The target is the purine-binding chemotaxis protein CheW from a Polyangiaceae bacterium: MTRAIGTPKRRSRLRHDPDRSLVGFIVADVHYAVRIETVREIIVPVPLAQLPHLPAAVAGVADHRGDVIPVIDLRKRFGAPEGEPSSRTKWILIRTPGGDLGLAVDSITDVFGTAGQPIRSAPNVDGAMEGVVLGVTSYEDSMVFVLDTSAFDGVVSAVDGGQKPNWKGEY

The starting design is a 66-residue minibinder: SKFEKRLKKMEKNAKTYYDFLMDVVEEILEDNGKTGSPKARKKLKKDAMKQHKVVVNLLTKALLAQ

Folding the sequences together gives this model.
Amino acid sequence: MTRAIGTPKRRSRLRHDPDRSLVGFIVADVHYAVRIETVREIIVPVPLAQLPHLPAAVAGVADHRGDVIPVIDLRKRFGAPEGEPSSRTKWILIRTPGGDLGLAVDSITDVFGTAGQPIRSAPNVDGAMEGVVLGVTSYEDSMVFVLDTSAFDGVVSAVDGGQKPNWKGEY
Amino acid sequence: SKFEKRLKKMEKNAKTYYDFLMDVVEEILEDNGKTGSPKARKKLKKDAMKQHKVVVNLLTKALLAQ
Repeated sequence: MTRAIGTPKRRSRLRHDPDRSLVGFIVADVHYAVRIETVREIIVPVPLAQLPHLPAAVAGVADHRGDVIPVIDLRKRFGAPEGEPSSRTKWILIRTPGGDLGLAVDSITDVFGTAGQPIRSAPNVDGAMEGVVLGVTSYEDSMVFVLDTSAFDGVVSAVDGGQKPNWKGEY
Repeated sequence: SKFEKRLKKMEKNAKTYYDFLMDVVEEILEDNGKTGSPKARKKLKKDAMKQHKVVVNLLTKALLAQ
């Protein structure tokens, strides 16, 4: 009897377990997540440079490995009170079709999946939330807002070329 | 007026989202087997209300940007 003991399963080579598909974080006591495949790196904040005419929610720009990357202040983006950075403050560097950018968050919580709690699609409220929130899930009895990172892809263009961001102007 | 119509729509959208979040609270409780836990419900409702405040902030910004 010949046994194929020790043949690696294809699943054992995967880096993305379905149970680890989201990166969770806190902004002003609200729990958010982004899909892990959009995350390039999580870093400790570095000094920001200010530029004239940056979009309102952009905290500034940073040099990361020779690239100029805009950093979004998610407290401002979501209308939360101003806060001071702490030792838990992180930037989540994400890739969008418009380029890389950073999301400034109060803390990282965990990498987790939705195996026990599906993402419940957010209602389409006349486009006002379209392209911002994918839906809602839970993690450890906490509700989690899952963001659509494509909502940020106009920010890079605004910094590089001075063009207005592709923010929703529901007029 | 045009502003009054936009305000009424914003209020409707905020309520629609609130109702969605309350449904999600009950769905999470059912999935976790905790529908009889007042503590679990209170915690999730508190989370939902924090999320709803974000929704209202975003809808208000959209209204005032017009």

The binder has two helices joined by a loop. Its first helix lies along the target's loop from Gln117 to Asp126 and reaches the strand carrying Val136. Its second crosses the target's hydrophobic Met143, Phe145, Met129 and Phe78. All structures and binding effects here are computed predictions, not experimental results.

Each candidate is compared with the reference, the best design so far.

## Candidate 1

What does F20P+I28H+K34P do? It is expected to reduce affinity sharply, and no reliable binding arrangement emerges. In the reference, binder Phe20 sits between the target's Arg120–Pro123 stretch and Val136, Ile28 touches target Ser138, and Lys34 pairs with target Asp141. Proline at position 20 removes an aromatic ring and probably disrupts the first helix, though the other mutations may contribute.

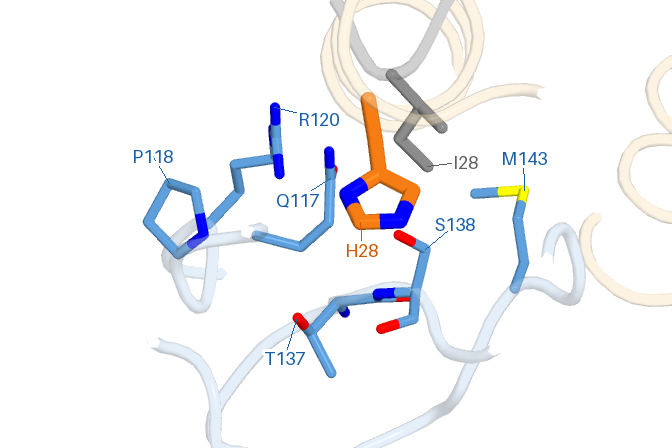
I28H laid onto the earlier pose near target Ser138 and Met143, with the old side chain gray, the new orange and target residues blue. In every panel, a dashed line is a polar contact in that particular model; only those that persist from model to model count as bonds in the text.

## Candidate 2

How does F20L+A48F fare? This pair is expected to reduce affinity greatly. Binder Leu20 keeps only target Pro123 from phenylalanine's broad footprint, while Phe48 meets target Met143 just as alanine does. Leucine may be too small to span the site, although crowding at position 48 is also possible.

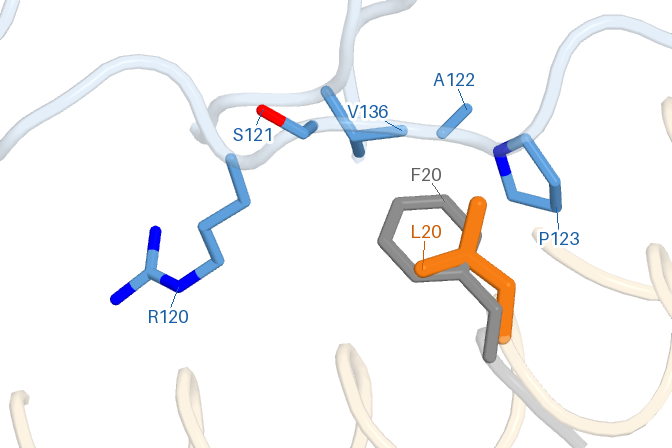
F20L beside target Arg120, Pro123 and Val136.

## Candidate 3

What about Y17H+L59K? It is expected to reduce affinity by a wide margin. Binder Tyr17 rests against target Ala122, Pro123 and Met129, whereas the smaller, more polar histidine holds no lasting contact. Binder position 59 has no steady partner before or after, so lost aromatic packing is the more visible explanation.

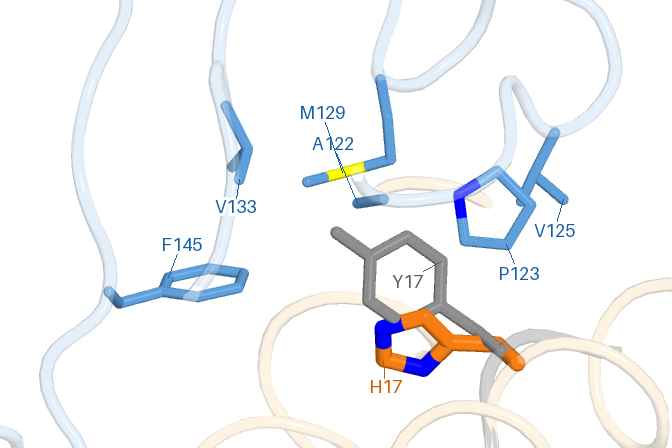
Y17H near target Ala122, Pro123 and Met129.

## Candidate 4

Where does F20W+V24S lead? It is expected to enhance affinity, and it becomes the reference. Binder Trp20 gives up target Arg120 but adds Gly135 and Phe145, plus a hydrogen bond to the Ser121 backbone. Binder Ser24 only grazes valine's former target partners, Arg120, Val136 and Met143. Tryptophan offers a wider ring and an NH donor, and serine may make room for it, but their effects are not separated.

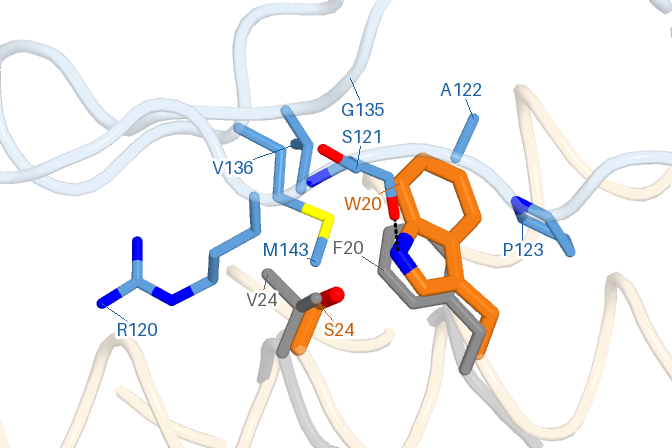
F20W+V24S among target Ser121, Pro123, Gly135 and Val136.

## Candidate 5

Does N13F+T16N+E27R change anything? Predicted affinity stays about the same, so the reference stands. Binder Phe13 trades a hydrogen bond to the target's Asp126 backbone for contact with Met129, and Asn16 barely reaches target Pro123. Binder Arg27 replaces a salt bridge to target Arg120 with neighboring positive charges. Gains and losses may cancel, or these contacts may matter little.

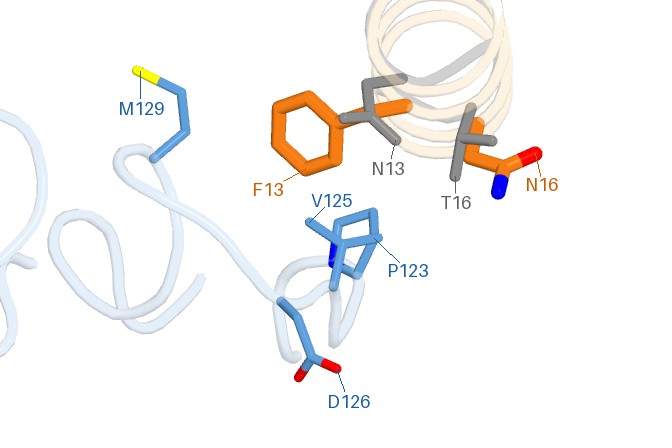
N13F+T16N beside target Pro123, Val125, Asp126 and Met129.

## Candidate 6

What follows from L44N+V55A? The pair is expected to reduce affinity. Binder Asn44 gains hydrogen bonds to the target backbone at Asp141 and Met143, but binder Asp47 loses its own bond to Met143, suggesting competition for that strand. Binder Ala55 still touches target Met129, with less hydrophobic surface to offer than valine.

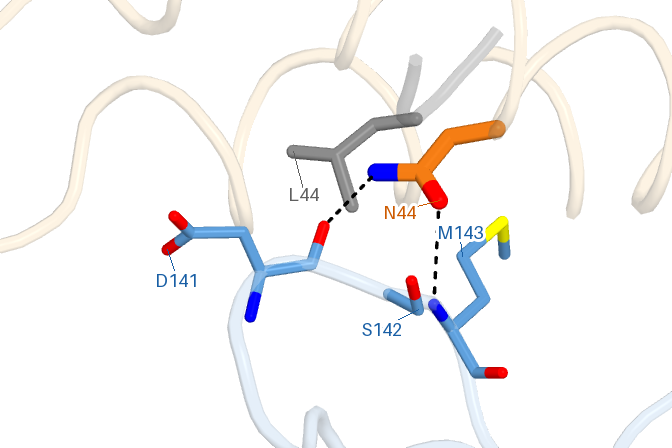
L44N alongside target Asp141, Ser142 and Met143.

## Candidate 7

How does Y17F+D47M+V54S compare? It is expected to reduce affinity severely. Binder Met47 stays against target Ser142 and Met143 but lacks aspartate's hydrogen bond to the backbone. Binder Ser54 loses valine's close fit with target Phe78, and Phe17 only brushes target Pro123. With both helices loosened, no single mutation can be blamed.

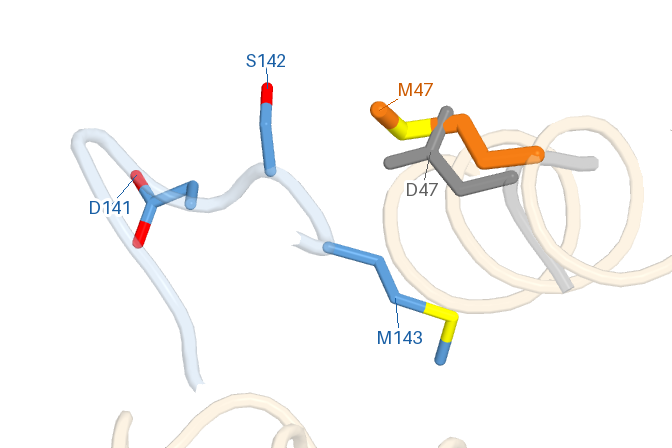
D47M next to target Asp141, Ser142 and Met143.

## Candidate 8

What happens with L44V+L58Y? These mutations are expected to reduce affinity greatly. Binder Leu58 nestles among target Phe78, Ala128 and Met129, whereas tyrosine keeps only Ala128 and picks up Val132. Binder position 44 switches from target Ser142 to Met143. The long, polar-tipped ring may fit poorly in a space suited to leucine.

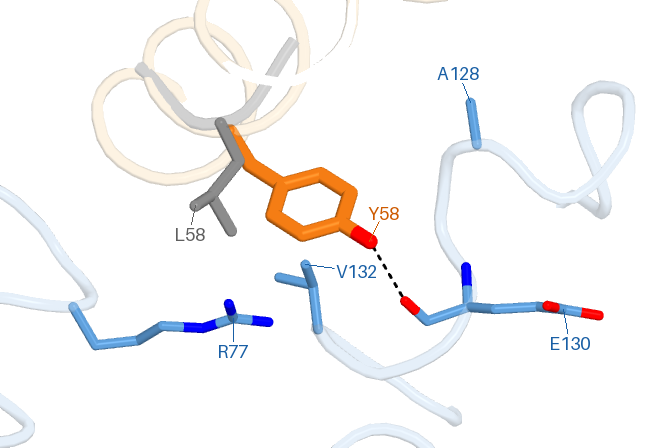
L58Y near target Arg77, Ala128 and Val132, with the old binder laid onto the new pose.

## Candidate 9

And L7K+D47Q+Q51F? This combination is expected to enhance affinity, and all three mutations carry forward into the reference. Binder Phe51 gives up glutamine's hydrogen bond to target Tyr32 but lies against Tyr32, Val133 and Phe145, a hydrophobic patch that plausibly suits a ring. Binder Gln47 keeps the bond to the target's Met143 backbone and adds one to Ser142. Position 7 has no steady target contact, so the other two are likelier contributors.

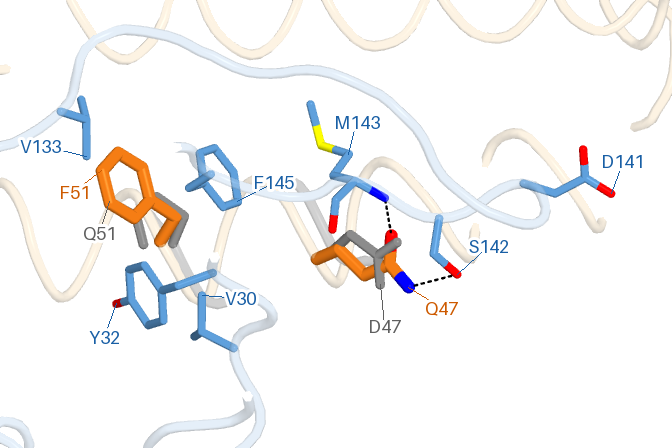
Q51F+D47Q with target Tyr32, Val133, Ser142, Met143 and Phe145.

## Candidate 10

What is the effect of D31N+A48N+F51W? It is expected to reduce affinity steeply. Yet binder Asn31 gains a hydrogen bond to target Gln117, Trp51 adds target Met129, and Asn48 still meets target Met143. These contacts do not explain the drop. Tryptophan could be too bulky here, or polar asparagine could be costly against methionine.

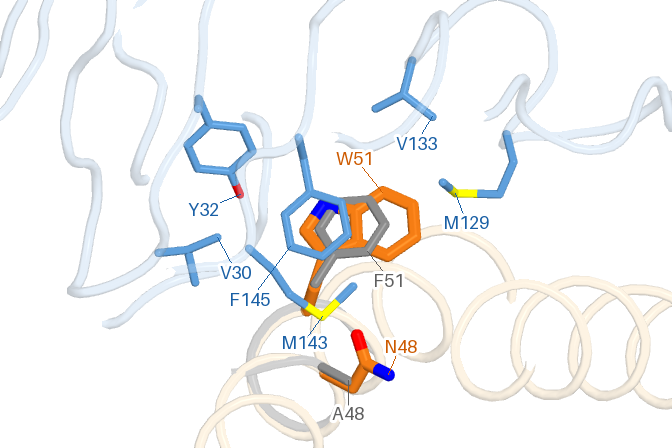
F51W+A48N near target Tyr32, Met129, Met143 and Phe145.

## Candidate 11

How does D31A+A48G+K50Y turn out? Affinity is expected to hold roughly level, and the reference stays. Binder position 31 still only skims target Gln117, Gly48 eases away from target Met143, and Tyr50 takes over lysine's contact with target Asp29. None of the replaced side chains appears essential.

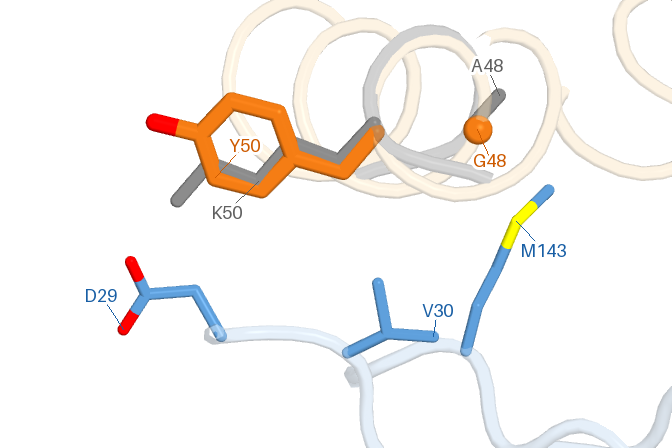
K50Y+A48G beside target Asp29, Val30 and Met143.

## Candidate 12

What does K9R+L21V+K34R bring? Little change in affinity is predicted, and it is not kept. Binder Arg9 loses the salt bridge to target Asp126, while Arg34 preserves the one to target Asp141. Binder Val21 retains target Phe145 and adds Met143. Each swap conserves charge or hydrophobicity, which may explain the tolerance.

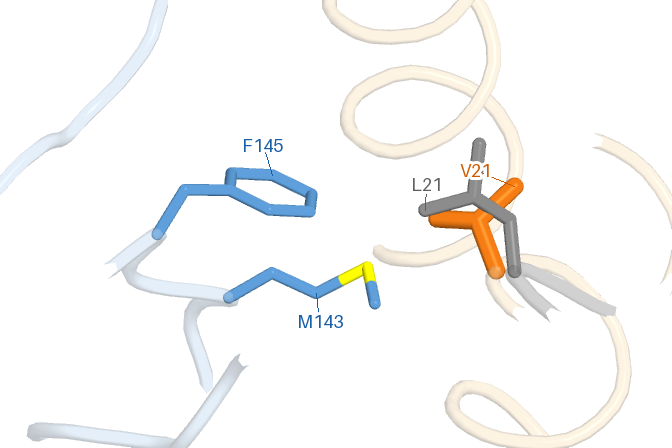
L21V by target Met143 and Phe145.

## Candidate 13

Where does W20D+L21F+K34R land? It is expected to reduce affinity drastically, and the binder cannot be placed with confidence. K34R is tolerated in the previous candidate, which points to the other two. Binder Asp20 puts a small, charged group where tryptophan covers target Pro123, Val136 and Phe145, probably a poor match. Binder Phe21 may also crowd leucine's place beside target Phe145.

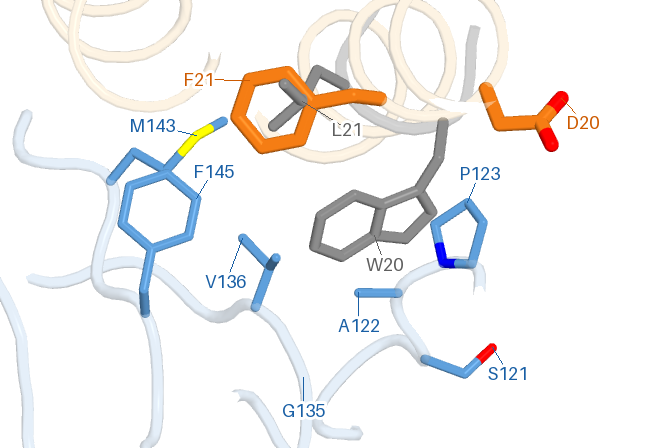
W20D+L21F with target Pro123, Val136 and Phe145.

## Candidate 14

Does Y17W+Q47E+K50A shift the balance? Expected affinity is about unchanged, leaving the reference in place. Binder Trp17 spreads onto target Val125 and Val133 but loses tyrosine's hydrogen bond to the Pro123 backbone. Binder Glu47 keeps glutamine's bonds to target Ser142 and Met143, suggesting that bonding matters more than charge there. Binder Ala50 lets go of target Asp29.

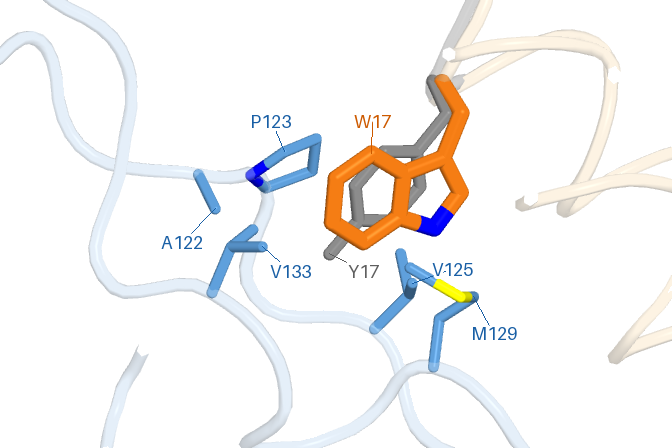
Y17W among target Pro123, Val125, Met129 and Val133.

## Candidate 15

What comes of L44Q+Q47A+K50P? The set is expected to reduce affinity. Binder Ala47 loses the hydrogen bonds to target Ser142 and Met143, and a new bond from Gln44 to the target's Asp141 backbone apparently cannot compensate. Binder Pro50 scarcely reaches target Asp29 and may also bend the second helix.

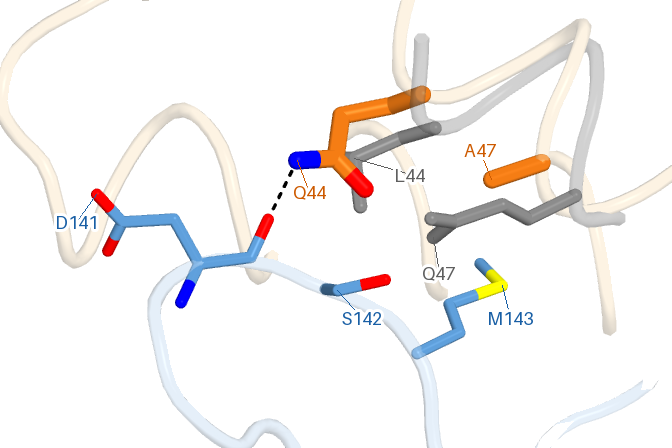
L44Q+Q47A along target Asp141, Ser142 and Met143.

## Candidate 16

How about N13T+Y17W+L58I? Modelled affinity is much the same, and the reference is retained. Binder Trp17 again reaches target Val125 and Val133, while Thr13 largely withdraws from Val125. Binder Ile58 exchanges target Val132 for Ala128 but keeps Phe78 and Met129, which may be why it is tolerated.

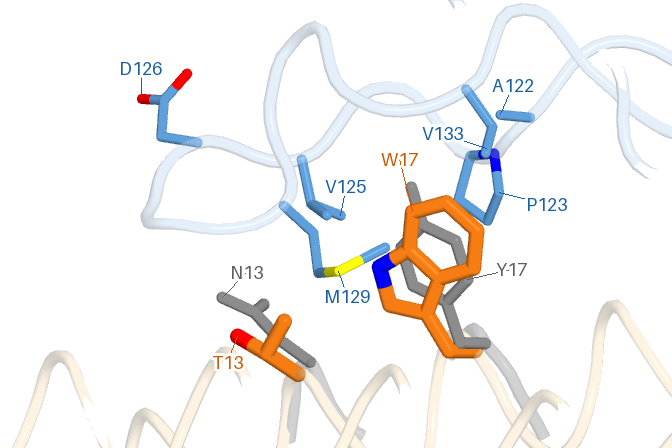
Y17W+N13T near target Pro123, Val125, Met129 and Val133.

## Candidate 17

What does K2E+Y17F+K42R yield? It is expected to leave affinity essentially level, and it is not adopted. Binder positions 2 and 42 make no lasting target contact. Binder Phe17 loses tyrosine's hydrogen bond and target Ala122, but keeps Pro123 and Met129 and adds Val125. The hydroxyl looks dispensable here, so candidate 7's decline more likely reflects its other mutations or its different background.

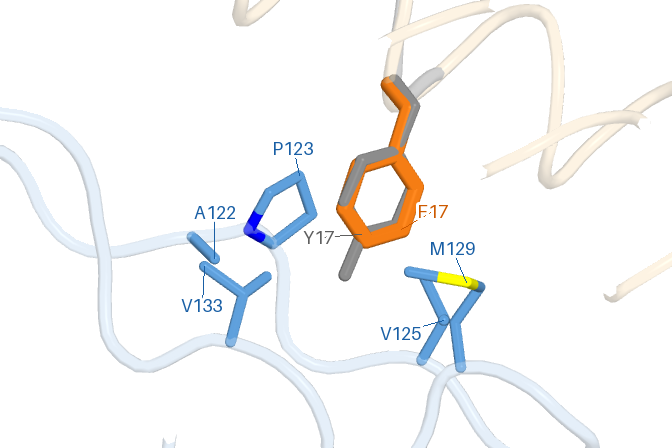
Y17F beside target Pro123, Val125 and Met129.

## What the predictions favor

The best design is candidate 9, which carries L7K+F20W+V24S+D47Q+Q51F and is expected to enhance affinity greatly over the start: SKFEKRKKKMEKNAKTYYDWLMDSVEEILEDNGKTGSPKARKKLKKQAMKFHKVVVNLLTKALLAQ

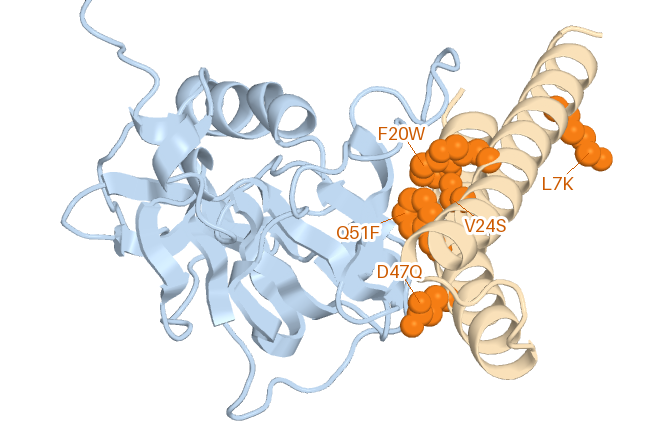
The final complex, with the target pale blue, the binder pale orange and side chains that differ from the start as orange spheres.

The predictions favor three aromatic anchors on the binder. Tryptophan at position 20, accompanied by serine at 24, spans target Pro123, Val136 and Phe145 and bonds to the Ser121 backbone. Phenylalanine at 51 covers the patch around target Tyr32. Tyrosine, tryptophan or phenylalanine at 17 lies across target Pro123 and Met129.

They also favor glutamine or glutamate at binder position 47 to bond with the target's Ser142–Met143 strand, leucine or isoleucine at 58, and valines at 54 and 55 against target Phe78 and Met129. The salt bridges from binder positions 9 and 27 seem less important.

The changes to avoid, each seen only alongside other mutations, are smaller or charged residues at 20, histidine at 17, nonpolar side chains at 47, tyrosine at 58, tryptophan at 51 together with asparagine at 48, and proline within either helix.